Q: What are the two sequences?

A: The target is a rubrerythrin diiron-binding domain-containing protein from Bacillota, possibly just one domain of it: MRRLTQKDLMNNAFKLAVEREERYTSKYFYWSKRVRDKDLTALFGDFAVASRSRVAKIKQEMNKFNIK

The starting binder is a nanobody, numbered sequentially along its chain: QVQLVESGGGLVQAGGSLRLSCAASGFTYDFRIMAWYRQAPGKEREWVAAISVAVGSTRYADSVKGRFTISRDNAKNTVYLQMNSLKPEDTAVYYCNVLELDPGDDLENYWGQGTQVTVSA

Q: Where is the site?

A: It is a mostly helical surface between target residues Arg20 and Arg54, with aromatic, aliphatic and charged side chains. All structures and binding effects described here are computed, not measured.

Q: What does Leu107Ile, in the binder's CDR3, do?

A: It comes out behind the starting design in the prediction, so leucine stays. Neither sequence settles into a reliable position on the target, so contacts cannot explain the difference.

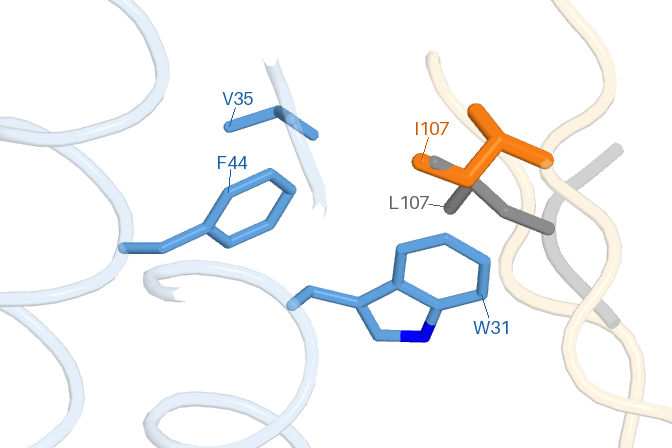
Leu107Ile is shown near target Trp31, Val35 and Phe44, with the old side chain gray, the new one orange and target residues blue. In every panel, a dashed line is a polar contact in that particular model; a bond that most other predictions lack is treated as absent in the text.

Q: What about Leu101Glu, also in CDR3?

A: Computed binding goes up, making this the best design so far. The binder now has a defined placement, in which Glu101 lies against target Lys27 and Trp31, forming a salt bridge with the lysine and a hydrogen bond with the tryptophan. Leucine can make neither bond, which probably explains the gain.

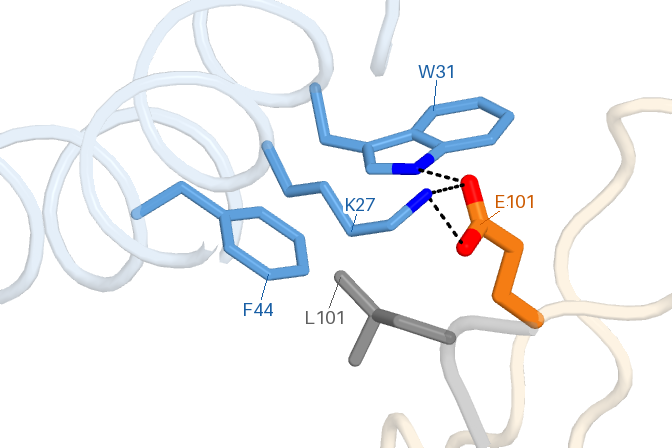
Leu101Glu is shown with target Lys27, Trp31 and Phe44.

Q: And Leu107Thr on that design?

A: It is predicted to bind far more weakly and is dropped. Leu107 now rests on target Trp31 and Phe44, but with threonine the binder has no dependable placement. Like isoleucine, threonine branches close to the backbone, which may fit poorly here, and it also offers those rings less nonpolar surface.

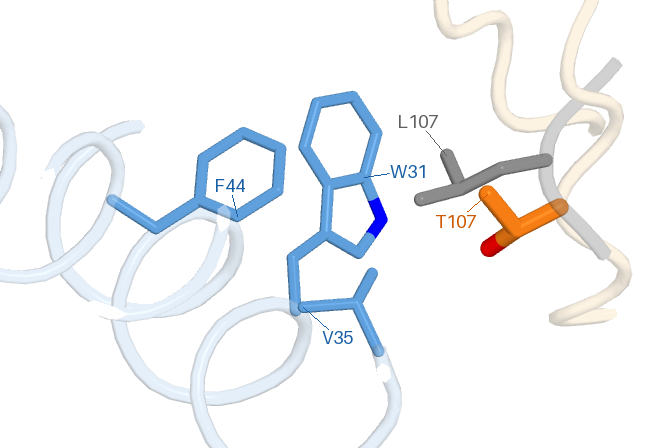
Leu107Thr is shown with target Trp31, Val35 and Phe44.

Q: How does Arg32Leu in CDR1 fare?

A: It is predicted to be beneficial and is carried forward. The arginine has no lasting contact, whereas leucine nestles among target Tyr24, Lys27, Tyr28 and Phe44, and its backbone hydrogen-bonds to Tyr28. This largely aromatic patch seems to suit a compact nonpolar group. Binder Phe31 gives up its packing there, while binder Trp47, Ala54 and Val55 gain contact with target Leu43, Tyr28 and Ala50, respectively.

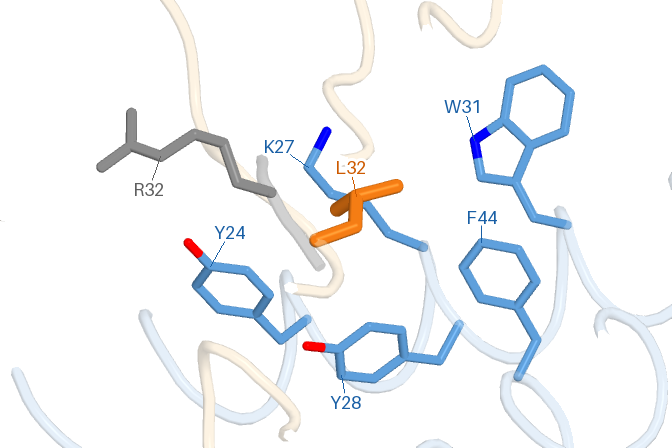
Arg32Leu is shown with target Tyr24, Lys27, Tyr28, Trp31 and Phe44.

Q: What happens with Ser52Asp in CDR2?

A: The variant is predicted to bind worse, so serine stays. Both residues touch target Tyr28 and Phe47, but with aspartate, binder Ala54 and Val55 lose their packing against target Tyr28 and Ala50. A larger, charged group beside these rings may displace the loop.

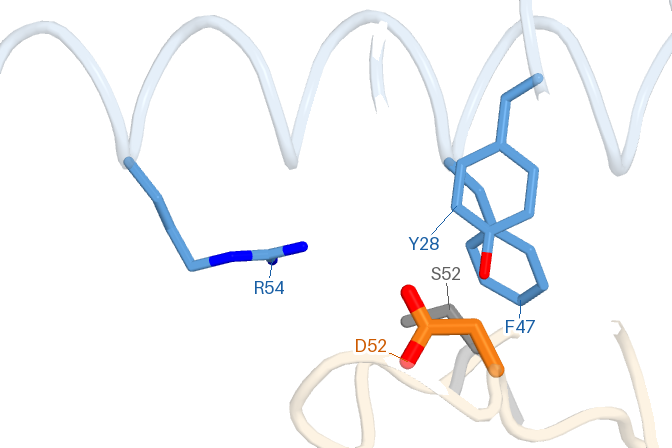
Ser52Asp is shown with target Tyr28, Phe47 and Arg54.

Q: What does Leu107Phe do?

A: It is predicted to be neutral, and leucine is retained. Phenylalanine keeps the contacts with target Trp31 and Phe44 and also reaches Val35, but binder Glu101 loses its hydrogen bond and packing with Trp31. The gain and loss may cancel.

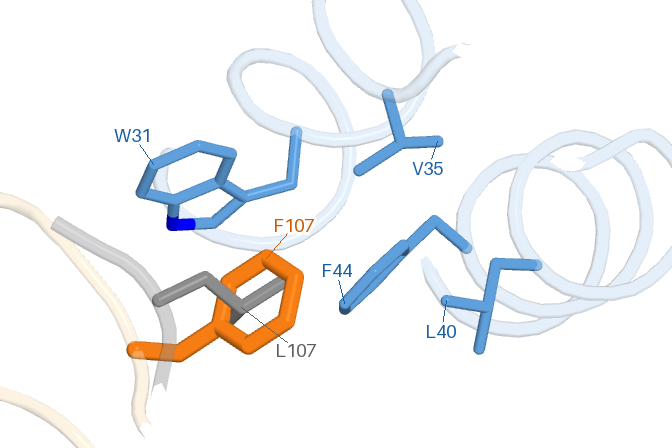
Leu107Phe is shown with target Trp31, Val35, Leu40 and Phe44.

Q: What about Ser52Lys?

A: Computed binding goes down sharply, and the edit is discarded. Where serine sits against target Tyr28 and Phe47, lysine leaves no reliable model of the complex. Since aspartate also falls behind, the trouble may be bulk or charge of either sign.

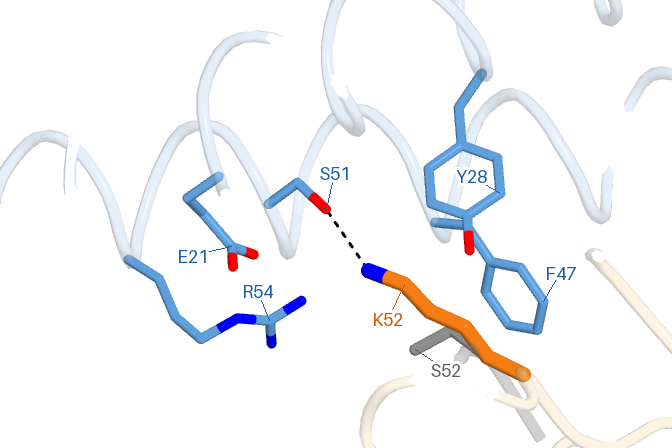
Ser52Lys is shown with target Glu21, Tyr28, Phe47, Ser51 and Arg54.

Q: And Ser52Arg?

A: It comes out far behind in the prediction and is not kept. The binder's placement again becomes uncertain, consistent with too little room for a long, charged side chain beside target Tyr28 and Phe47.

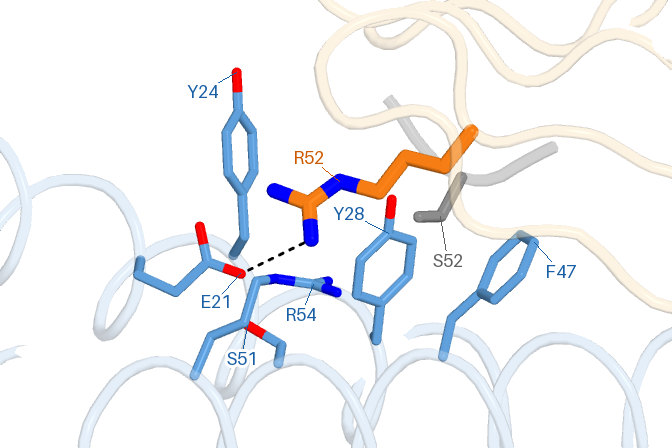
Ser52Arg is shown with target Glu21, Tyr24, Tyr28, Phe47, Ser51 and Arg54.

Q: How do Asp30Ser, Ile51Leu, Ser52Thr and Asp105Ser fare together?

A: The combination is predicted to be strongly deleterious, so none is kept. Beforehand, binder Asp30 in CDR1 forms a salt bridge with target Arg23, and Asp105 in CDR3 hydrogen-bonds to target Tyr30. In CDR2, Ile51 grazes target Phe47 and Ser52 meets Tyr28 and Phe47. Afterward the binder has no settled position, and no single edit can be blamed.

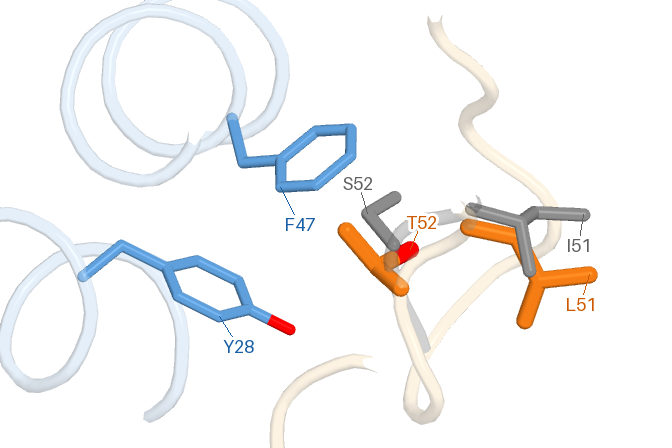
Ser52Thr and Ile51Leu are shown with target Tyr28 and Phe47.

Q: What does Ser57Tyr in CDR2 do?

A: Computed binding is about unchanged, so serine remains. Serine touches only target Phe47. Tyrosine also reaches target Ala50, Ser51 and Arg54, and hydrogen-bonds to Glu21 and the Ala50 backbone. However, binder Ala54 and Val55 lose their packing against target Tyr28 and Ala50, so the large ring seems to gain contacts at its neighbors' expense.

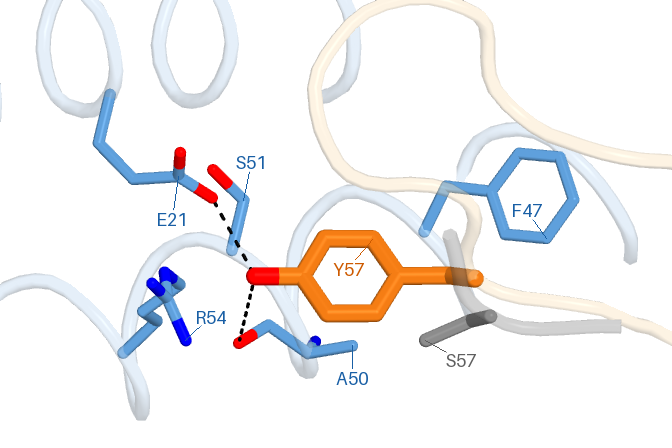
Ser57Tyr is shown with target Glu21, Phe47, Ala50, Ser51 and Arg54.

Q: What about Val55Thr, in the same loop?

A: This variant is predicted to bind more tightly and becomes the best design so far. Threonine preserves valine's contacts with target Ala50 and Arg54 and adds Ser51. It has nearly the same shape, and its hydroxyl may better suit this partly polar stretch.

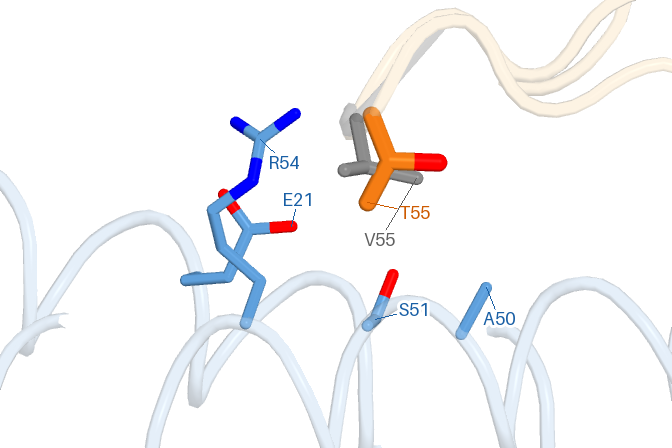
Val55Thr is shown with target Glu21, Ala50, Ser51 and Arg54.

Q: And Ser57Thr?

A: It comes out ahead in the prediction and is kept. Threonine still lies against target Phe47 and now touches Ala50 too. Its extra methyl group probably adds packing without the cost to neighboring residues seen with tyrosine.

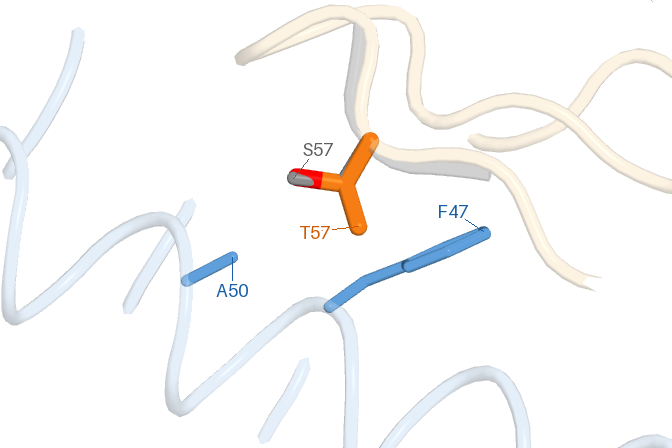
Ser57Thr is shown with target Phe47 and Ala50.

Q: What happens with Leu32Gln?

A: Computed binding drops steeply, so leucine stays. Glutamine holds none of leucine's contacts with target Tyr24, Lys27, Tyr28 and Phe44, and binder Phe31 moves back onto that patch. Binder Val53 also loses its contacts with target Tyr24 and Tyr28, and binder Trp47 comes away from Leu43. As with arginine, a polar side chain appears ill suited to this spot.

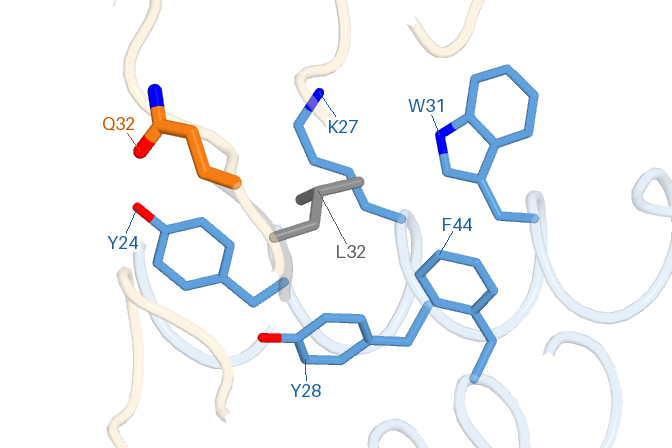
Leu32Gln is shown with target Tyr24, Lys27, Tyr28, Trp31 and Phe44.

Q: What about Leu32Phe?

A: It is predicted to bind much worse and is set aside. Phenylalanine retains leucine's contacts and adds target Trp31, while binder Trp47 loses touch with target Asp39. These changes do not readily explain so large a drop, though the ring may be too bulky.

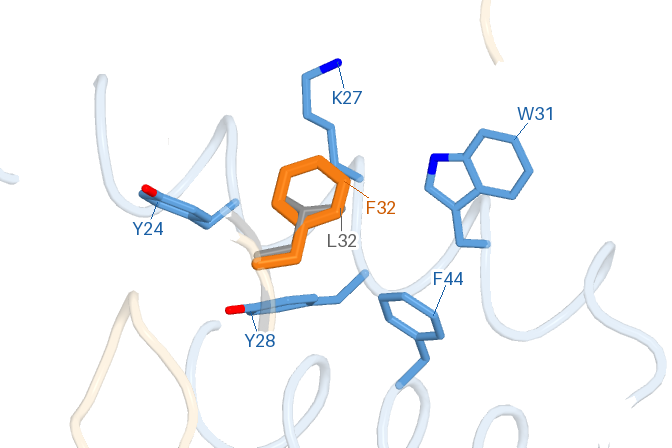
Leu32Phe is shown with target Tyr24, Lys27, Tyr28, Trp31 and Phe44.

Q: How do Ile33Ser, Ser52Met, Ala54Gly and Asp106Phe fare together?

A: They come out far behind in the prediction, and all are dropped. Before the edits, binder Ile33 in CDR1 rests on target Phe44 and Phe47, Ser52 hydrogen-bonds to Tyr28, Ala54 lies against Tyr24 and Tyr28, and Asp106 in CDR3 only brushes Trp31. The variant has no trustworthy placement. Lost nonpolar surface or crowding at binder position 52 could contribute, but the effects cannot be separated.

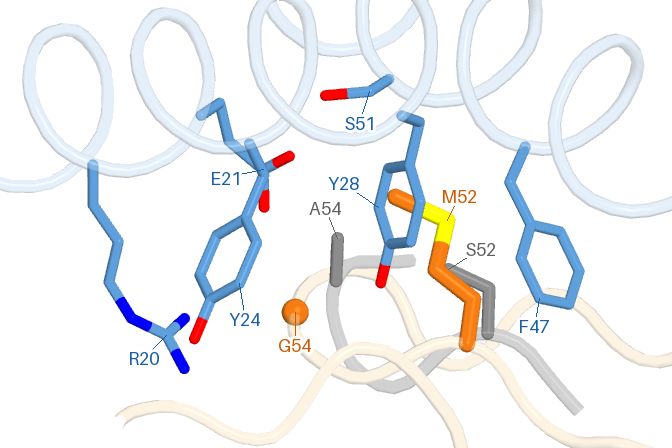
Ala54Gly and Ser52Met are shown with target Arg20, Glu21, Tyr24, Tyr28, Phe47 and Ser51.

Q: How do Asp30Val, Phe31Val, Gly104Asp and Asp106Gly fare together?

A: The set is predicted to bind better and is carried forward. In CDR1, binder position 30 trades a hydrogen bond to target Tyr24 for packing against Tyr24 and Lys27, while position 31 loses its backbone hydrogen bond to Tyr24 and only skims it. In CDR3, both before and after, position 104 has no lasting contact and position 106 just grazes target Trp31. Binder Val53 loses its packing with target Tyr24, and Asp105 leaves target Tyr30. Val30's packing may help, but no edit can be credited alone.

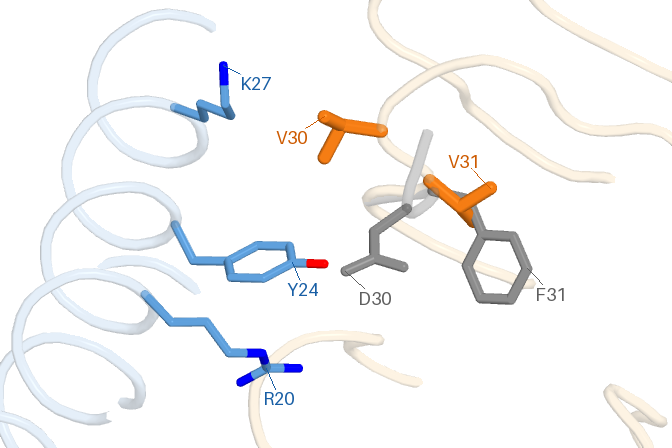
Asp30Val and Phe31Val are shown with target Arg20, Tyr24 and Lys27.

Q: Which design is best overall?

A: It is the one carrying Asp30Val, Phe31Val, Arg32Leu, Val55Thr, Ser57Thr, Leu101Glu, Gly104Asp and Asp106Gly. It is predicted to bind far better than the start, with a confidently modelled interface: QVQLVESGGGLVQAGGSLRLSCAASGFTYVVLIMAWYRQAPGKEREWVAAISVATGTTRYADSVKGRFTISRDNAKNTVYLQMNSLKPEDTAVYYCNVLEEDPDDGLENYWGQGTQVTVSA

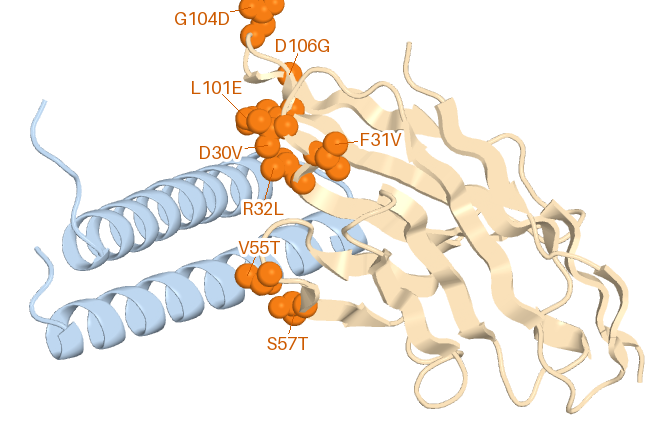
The final complex has the target in pale blue and the binder in pale orange, with side chains that differ from the start as orange spheres.

Q: What does this target want from a binder?

A: The predictions favor moderately sized nonpolar side chains against its aromatic residues. Binder Leu32 sits among target Tyr24, Tyr28 and Phe44, Ile33 covers Phe44 and Phe47, and Leu107 meets Trp31 and Phe44, where phenylalanine does about as well. Binder Val30, Trp47, Ala50 and Leu99 add packing, though none is tested alone.

They also favor acidic Glu101 facing target Lys27 and Trp31, while the unedited binder Arg59 pairs with target Asp46. In CDR2 they favor small residues: Ser52 and the backbone of Val53 and Ala54 hydrogen-bond to target Tyr28, and threonines at 55 and 57 lie along the helix from target Phe47 to Arg54.

They disfavor larger, charged side chains at binder position 52, arginine, glutamine or phenylalanine at 32, and isoleucine or threonine at 107. Extra contacts from a bigger side chain bring no predicted gain in the variants where other binder residues lose theirs.